# A helical minibinder against a Vibrio type III secretion protein

The surface that this binder covered on its target, a type III secretion protein from Vibrio, ran along the N-terminal helix and onto a neighbouring loop rich in serine and proline. The binder had 64 residues, arranged as two helices joined by a loop.

Target sequence: MTIEHDAVWLTFWYTPWRNMDASWLAELTEYHDLIATSQCLDAMTPQGLRAKLALNSSHAPSPDNTLISWLQVDEHQRQRACYLASEIAQRGSANERLSPSDTEWCRHIAKALRPNVWLPAEMMSNHQDILGLWLLKQWVAEDIWQRLRLWLPYSQIGKLNQLADATLPELRIQPLWHSILWRINSSPQA

Starting binder sequence: DDDDDDELILRELFKKLIKLDKEMFSGDGGFNADDPEDFKAFEKLFDYYMKLVKKYRKRKKKRR

Here is the predicted structure of the unmutated complex.
């Protein structure tokens, strides 16, 4: 692990609100003014923030290199990662958001992973707009998800909470995200 | 070299923070540091660590 990987991991685990999506700020402070919201957050203790964000107390697990890669890419690449996951899982669900090269890559990965065999039918037809985020939630442990959801728009988390979780095969979900982060890091197009 | 010393210090601080985390969460209770002195010690060490990380990041940018 590099020094930067260690710092990213500790920040994610102990102070996850430092990278939180702005849509969560209204939930913490009831303010929509960015300056007043920032001052309110600065005045709160870490314990108060953890309680307000409903973060469970738990040990920091060993860092997962694929998760750290996801945390280190910029917002556009994180969105691309979720679109790649969606397009692999359901052909045509995100192709207008992806380059033709990414779309073709997704078809090759889908042939290897065969997501139509192991994904719930409900997710294949009814919830394409959040399919990638739903797959992200199924990939990570619950205590990781409680921190990771803060990086996502609050309204999308609301939609996601209405969906049932599924026990997906480790031999499918792990290679899915490993392949995606490999693609993003090896082909970091604009 | 100063870079090697900085990296060694940061790696040792990371190990110490993880060790304190495990000690604070020992047993099945999760985060229940009943000793305020231990909780404050963790927070001081974490703040110091993050200050050094900020300096480390600035030095890496200057070398580019």
């Amino acid at each position: 692990m590099t020094i930067e990987h260690d710092a990213v991991w500790l920040t994610f685990w102990y102070t996850p609100w430092r990278n939180m999506d702005a849509s969560w700020l209204a939930e913490l402070t009831e303010y929509h003014d960015l300056i007043a919201t920032s001052q309110c957050l600065d005045a709160m203790t870490p314990q108060g923030l953890r309680a307000k964000l409903a973060l469970n107390s738990s040990h920091a697990p060993s860092p997962d290199n694929t998760l750290i890669s996801w945390l280190q890419v910029d917002e556009h690449q994180r969105q691309r990662a979720c679109y790649l996951a969606s397009e692999i899982a359901q052909r045509g669900s995100a192709n207008e958001r992806l380059s033709p090269s990414d779309t073709e890559w997704c078809r090759h990965i889908a042939k290897a992973l065969r997501p139509n065999v192991w994904l719930p039918a409900e997710m294949m037809s009814n919830h394409q707009d959040i399919l990638g985020l739903w797959l992200l939630k199924q990939w990570v442990a619950e205590d990781i998800w409680q921190r990771l959801r803060l990086w996502l728009p609050y309204s999308q988390i609301g939609k996601l909470n209405q969906l049932a979780d599924a026990t997906l095969p480790e031999l499918r979900i792990q290679p899915l995200w490993h392949s995606i982060l490999w693609r993003i890091n090896s082909s970091p197009q604009a | 070299d100063d870079d090697d010393d900085d990296e060694l210090i940061l790696r040792e601080l990371f190990k110490k923070l993880i060790k304190l985390d495990k000690e604070m969460f020992s047993g099945d209770g999760g985060f229940n540091a009943d000793d305020p002195e231990d909780f404050k010690a963790f927070e001081k060490l974490f703040d110091y660590y993050m200050k050094l990380v900020k300096k480390y990041r600035k030095r890496k940018k200057k070398r580019r």

All structures here were predicted, and every verdict on binding was computed from them rather than measured. Each design was made from the best design so far and compared with it.

## The first helix, from the target's N-terminus to its loop

Following F14M+K22I, predicted binding to the target was reduced. Binder F14 had rested against target D6 and L10, while binder K22 had only grazed target H59. The variant could not be placed reliably, so there were no new contacts to inspect. Loss of the aromatic ring seemed the likelier cause, although the two mutations were not separated.

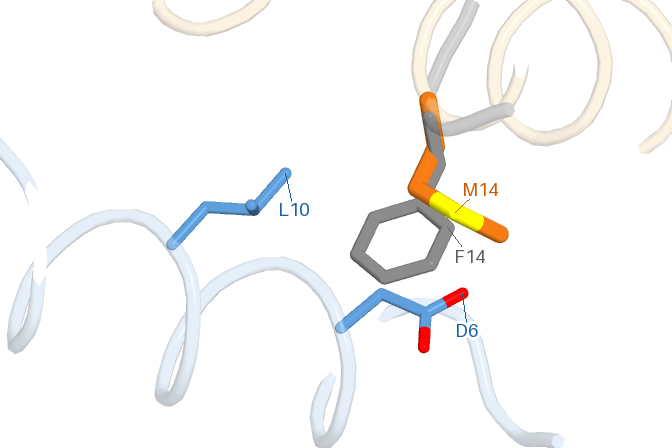
Binder mutation F14M, with the old side chain in gray, the new one in orange, and target D6 and L10 in blue. These views use one predicted model apiece and draw its polar contacts as dashes; the discussion ignores those that don't recur across predictions.

Modelled affinity after L10D+F25L stood far below that of the starting design. Binder L10 had covered target I3, and binder F25 had lain along target S57, S58 and H59. Again no dependable pose emerged. A carboxylate beside an isoleucine and a smaller side chain at the loop could have loosened both ends of the helix's footprint at once.

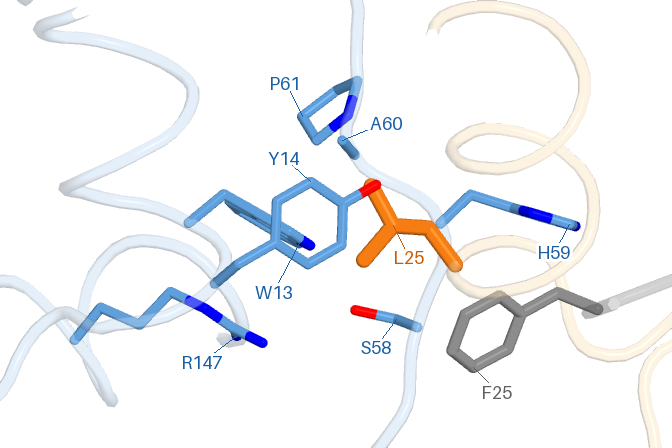
F25L, with the variant laid onto the earlier design's pose, near target Y14, S58, H59 and A60.

For F14Y alone, the prediction was that binding improved. The tyrosine lay against target D6 and L10 just as the phenylalanine had, so the contacts did not explain the gain. A ring with a polar tip may have suited a site bordered by both an aspartate and a leucine. F14Y was carried forward.

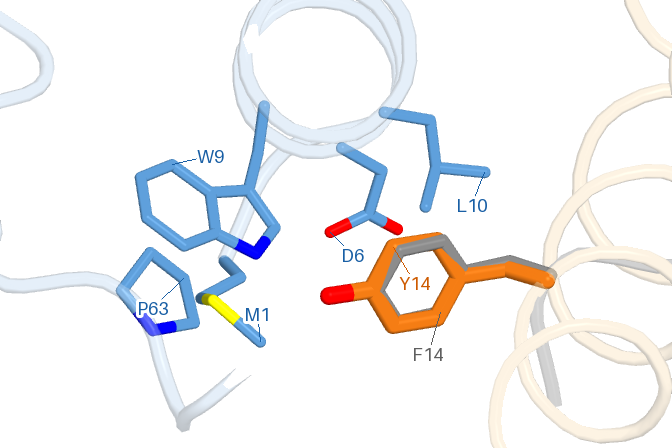
F14Y among target M1, D6, W9, L10 and P63.

In the L17V+F25Q variant, predicted recognition of the target was intact, about equal to that of the best design so far. Binder V17 settled against target L10 and Y14, which the leucine had scarcely reached. Binder Q25 gave up target S58 but stayed on S57 and H59, adding a hydrogen bond to the S57 backbone. Elsewhere, binder R11 gained a salt bridge with target D6, and binder D21 lost its packing against target H59. Gains and losses apparently cancelled, and neither mutation was kept.

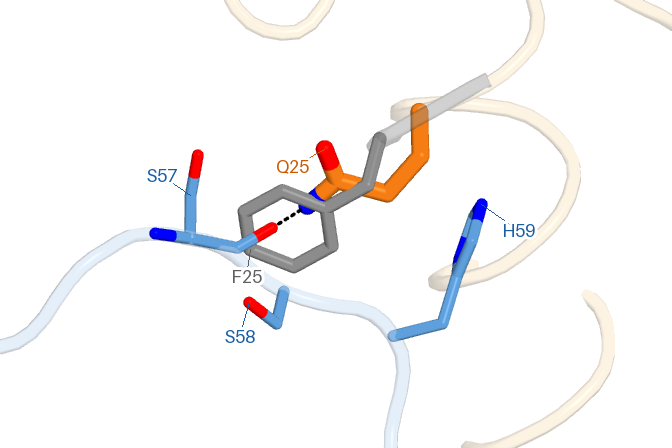
F25Q beside target S57, S58 and H59.

## The middle of the interface, where both helices met the target

Following F46Y+D47F on the second helix, computed binding was enhanced. Binder Y46 preserved the ring's contacts with target L10, Y14 and T15 and added a hydrogen bond to T15. Binder D47 had lacked a steady partner, whereas F47 covered target T15 and P46. Binder D21 also gained a hydrogen bond to target H59. The hydroxyl, the added nonpolar surface or both could have been responsible, and the pair was carried forward.

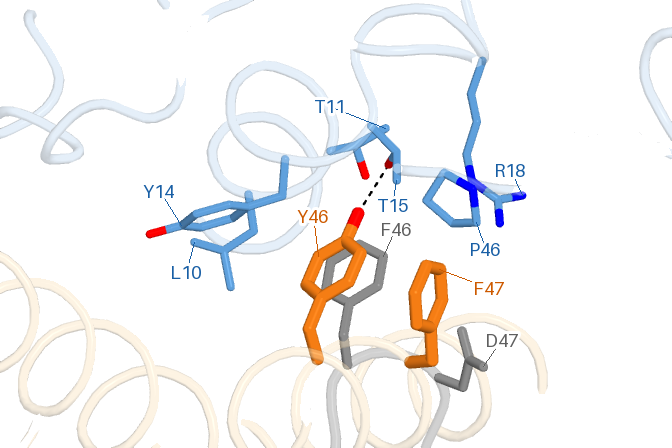
F46Y+D47F with target L10, T11, Y14, T15, R18 and P46.

Predicted affinity after L17P fell far below that of the best design so far. Binder L17 had been in contact with target L10, and the proline variant had no trustworthy placement. Proline lacks the amide hydrogen that a helix needs, so the damage probably extended to the shape of the first helix.

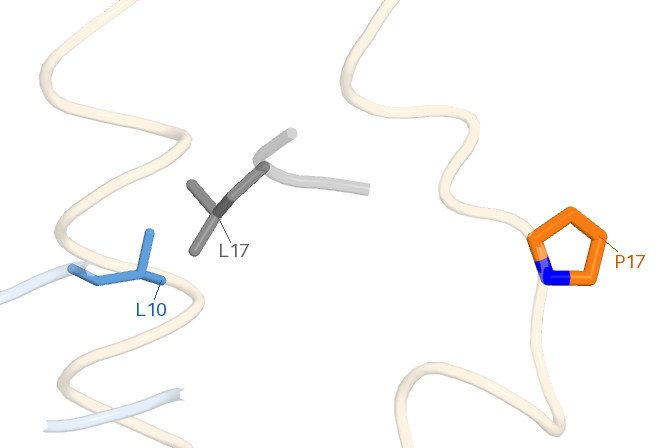
L17P near target L10, with the variant superimposed on the earlier design's pose.

With Y14F+F42P, modelled binding worsened greatly. Binder F14 touched target W9 and P63 as well as D6 and L10, but binder P42 hardly reached target Y14, where the phenylalanine had rested. Binder D21 lost its hydrogen bond to target H59, although binder L17, F39 and Y46 picked up contacts. The design both reversed a favourable mutation and put proline into a helix, and each may have contributed.

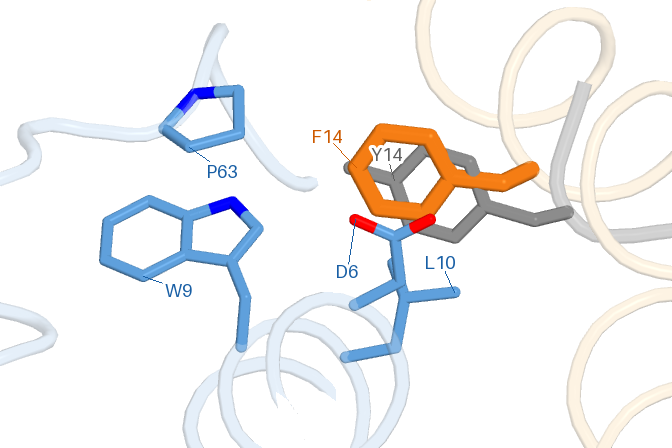
Y14F among target D6, W9, L10 and P63.

## The flanks, at the target's N-terminus and loop

In the Y56Q variant, predicted recognition of the target was poorer. Binder Y56, late in the second helix, had leaned on target I3, which the glutamine only brushed. This single mutation suggested that the isoleucine was better covered by a broad ring than by a flexible, polar amide.

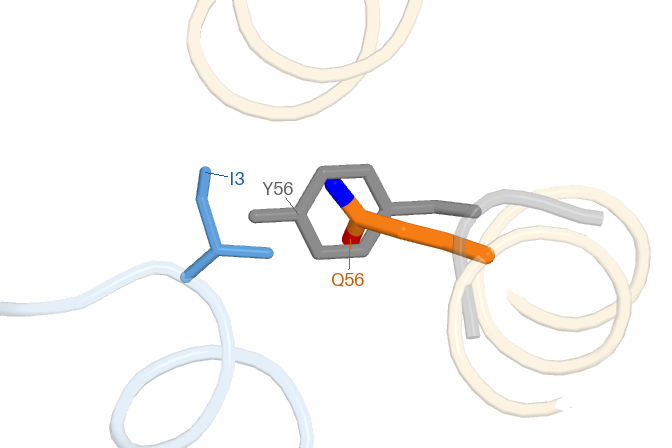
Y56Q beside target I3.

Following D21T+G30I, binding was predicted to be reduced. Binder D21 had made hydrogen bonds to target Y14, H59 and the backbone of A60, whereas threonine merely rested against Y14. Binder position 30 had no steady contact before or after. Binder Y46 lost its packing against target Y14 and T15, and binder F47 against T15. New contacts, including a salt bridge from binder R11 to target D6, evidently did not compensate. Loss of the carboxylate's network was the simplest reading, though replacing a loop glycine could also have mattered.

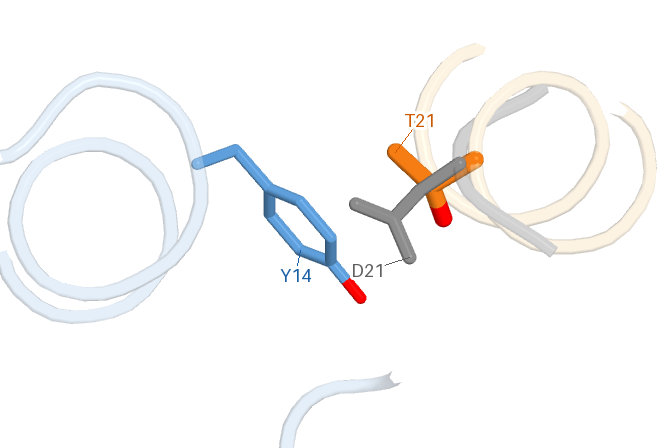
D21T beside target Y14, with the old binder laid onto the new pose.

Computed affinity after E43D+R57M stood below that of the best design so far. The shorter binder D43 retained the salt bridge with target R50 and also touched target P46. Binder M57 lay against target I3 and E4 but could not form the arginine's salt bridge with E4. Binder M50 gained contacts with target L10 and T11, while binder D21 lost its packing against target A60. The missing charge pair was a plausible cost, but the shortened acid could not be excluded.

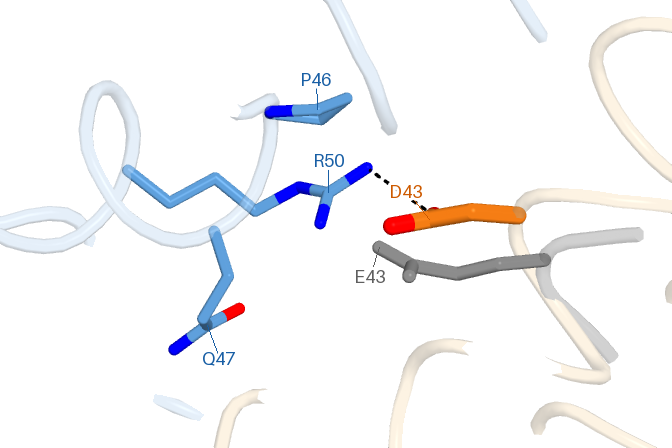
E43D with target P46, Q47 and R50.

When I18R+D28E was introduced, predicted binding improved. Binder I18 had only skimmed target L10, while the arginine reached the target's loop and formed hydrogen bonds to the backbone of A60 and P61. A guanidinium group on a long side chain is well suited to exposed carbonyls. Binder position 28 had no steady partner with either acid, making R18 the likelier, though unproven, source of the gain. Both mutations were carried forward.

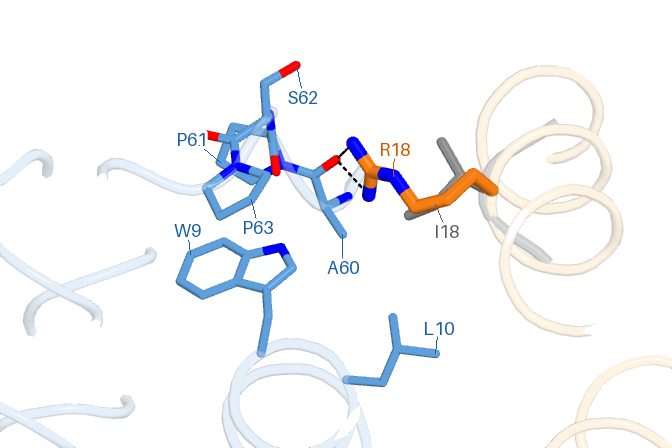
I18R with target W9, L10 and the loop from A60 to P63.

## The rim of the interface and the binder's loop

In the F47M+R57A variant, modelled recognition of the target was poorer. Binder F47 had covered target T15 and P46, but methionine made only a glancing contact with target R18. Binder A57 had no steady contact to replace the salt bridge with target E4, and binder E7 came away from target I3. Both mutations removed interactions, so the cost could not be assigned to either.

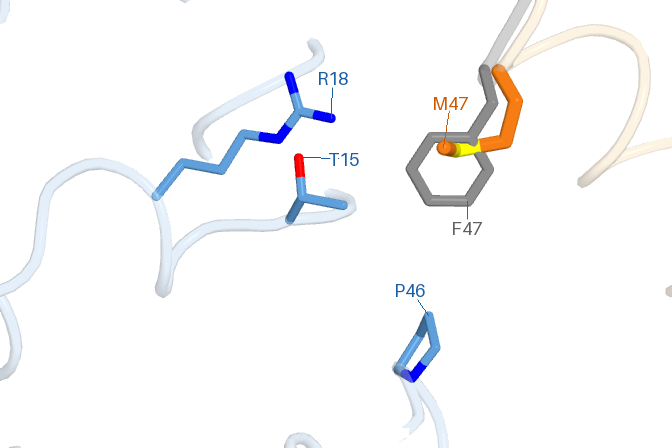
F47M near target T15, R18 and P46.

Following E7A+V53Y, predicted binding was essentially unaltered. Binder A7 largely let go of target I3, while binder Y53 kept the valine's contact with target A7 and extended to I3. Binder L17 left target L10, binder Y49 lost its hydrogen bond to the target A7 backbone, and binder R57 lost its salt bridge with target E4. That bridge therefore seemed dispensable here, perhaps because the new ring compensated. The mutations were not kept.

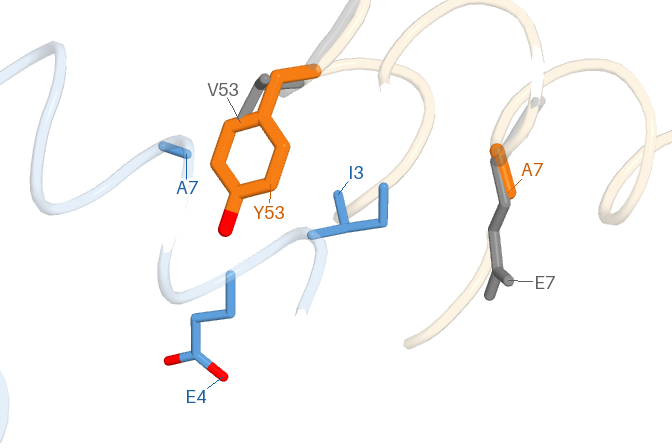
E7A+V53Y with target I3, E4 and A7.

Expected affinity after G30K+P36Q stood about level with that of the best design so far. Neither binder position, one in the loop and one early in the second helix, had a steady target contact before or after. Both appeared tolerant of these polar side chains, and the design was set aside.

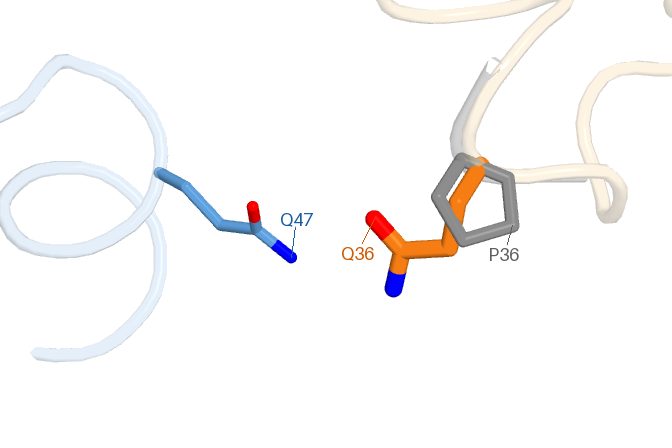
P36Q shown with target Q47.

With D5E+V53Y, computed binding held about steady. Binder position 5 had no lasting target contact with either acid. Binder Y53 again covered target I3 and A7, this time adding a hydrogen bond to target E4. Once more, binder L17 lost target L10 and binder Y49 lost its backbone hydrogen bond, suggesting that the larger side chain traded one set of contacts for another. Neither mutation was retained.

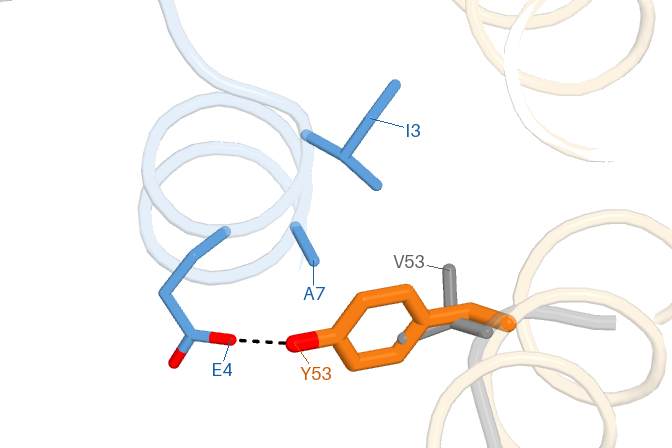
V53Y beside target I3, E4 and A7.

## The interface as a whole

The best design overall carried F14Y+I18R+D28E+F46Y+D47F and was predicted to bind far better than the starting design, with a confidently modelled interface.

Final binder sequence: DDDDDDELILRELYKKLRKLDKEMFSGEGGFNADDPEDFKAFEKLYFYYMKLVKKYRKRKKKRR

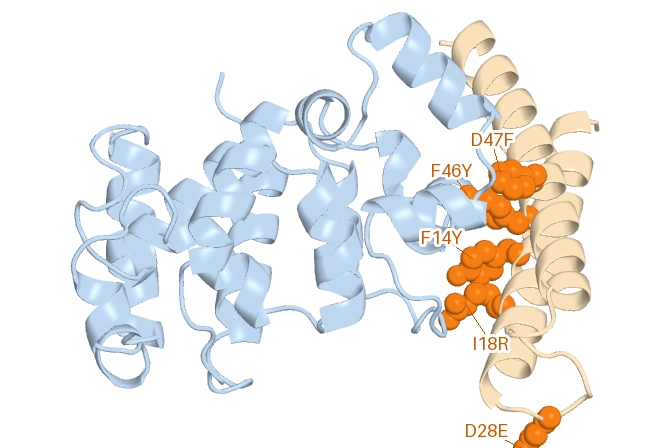
The whole final complex, with the target in pale blue, the binder in pale orange, and side chains that differ from the start as orange spheres.

Along the target's N-terminal helix, the predictions favoured a largely aromatic binder face. Tyrosine at binder position 14, against target D6 and L10, and at 56, against target I3, had the support of single mutations. Binder Y46 and F47 were favoured as a pair around target T15 and P46. Binder L10, L17, F42, Y49 and V53 completed the face, with tyrosine also tolerated at 53.

At the target's loop, the favoured designs offered hydrogen bonds from binder D21 and R18, while position 25 accepted phenylalanine or, alongside V17, glutamine. Binder E43 and R57 supplied charges complementary to target R50 and E4, though neither was tested alone.

The predictions argued most strongly against designs with proline within either helix, or with aspartate facing target I3 combined with leucine at binder position 25. They also disfavoured designs that gave up the rings at binder positions 14, 47 or 56, the carboxylate at 21, or the arginine at 57.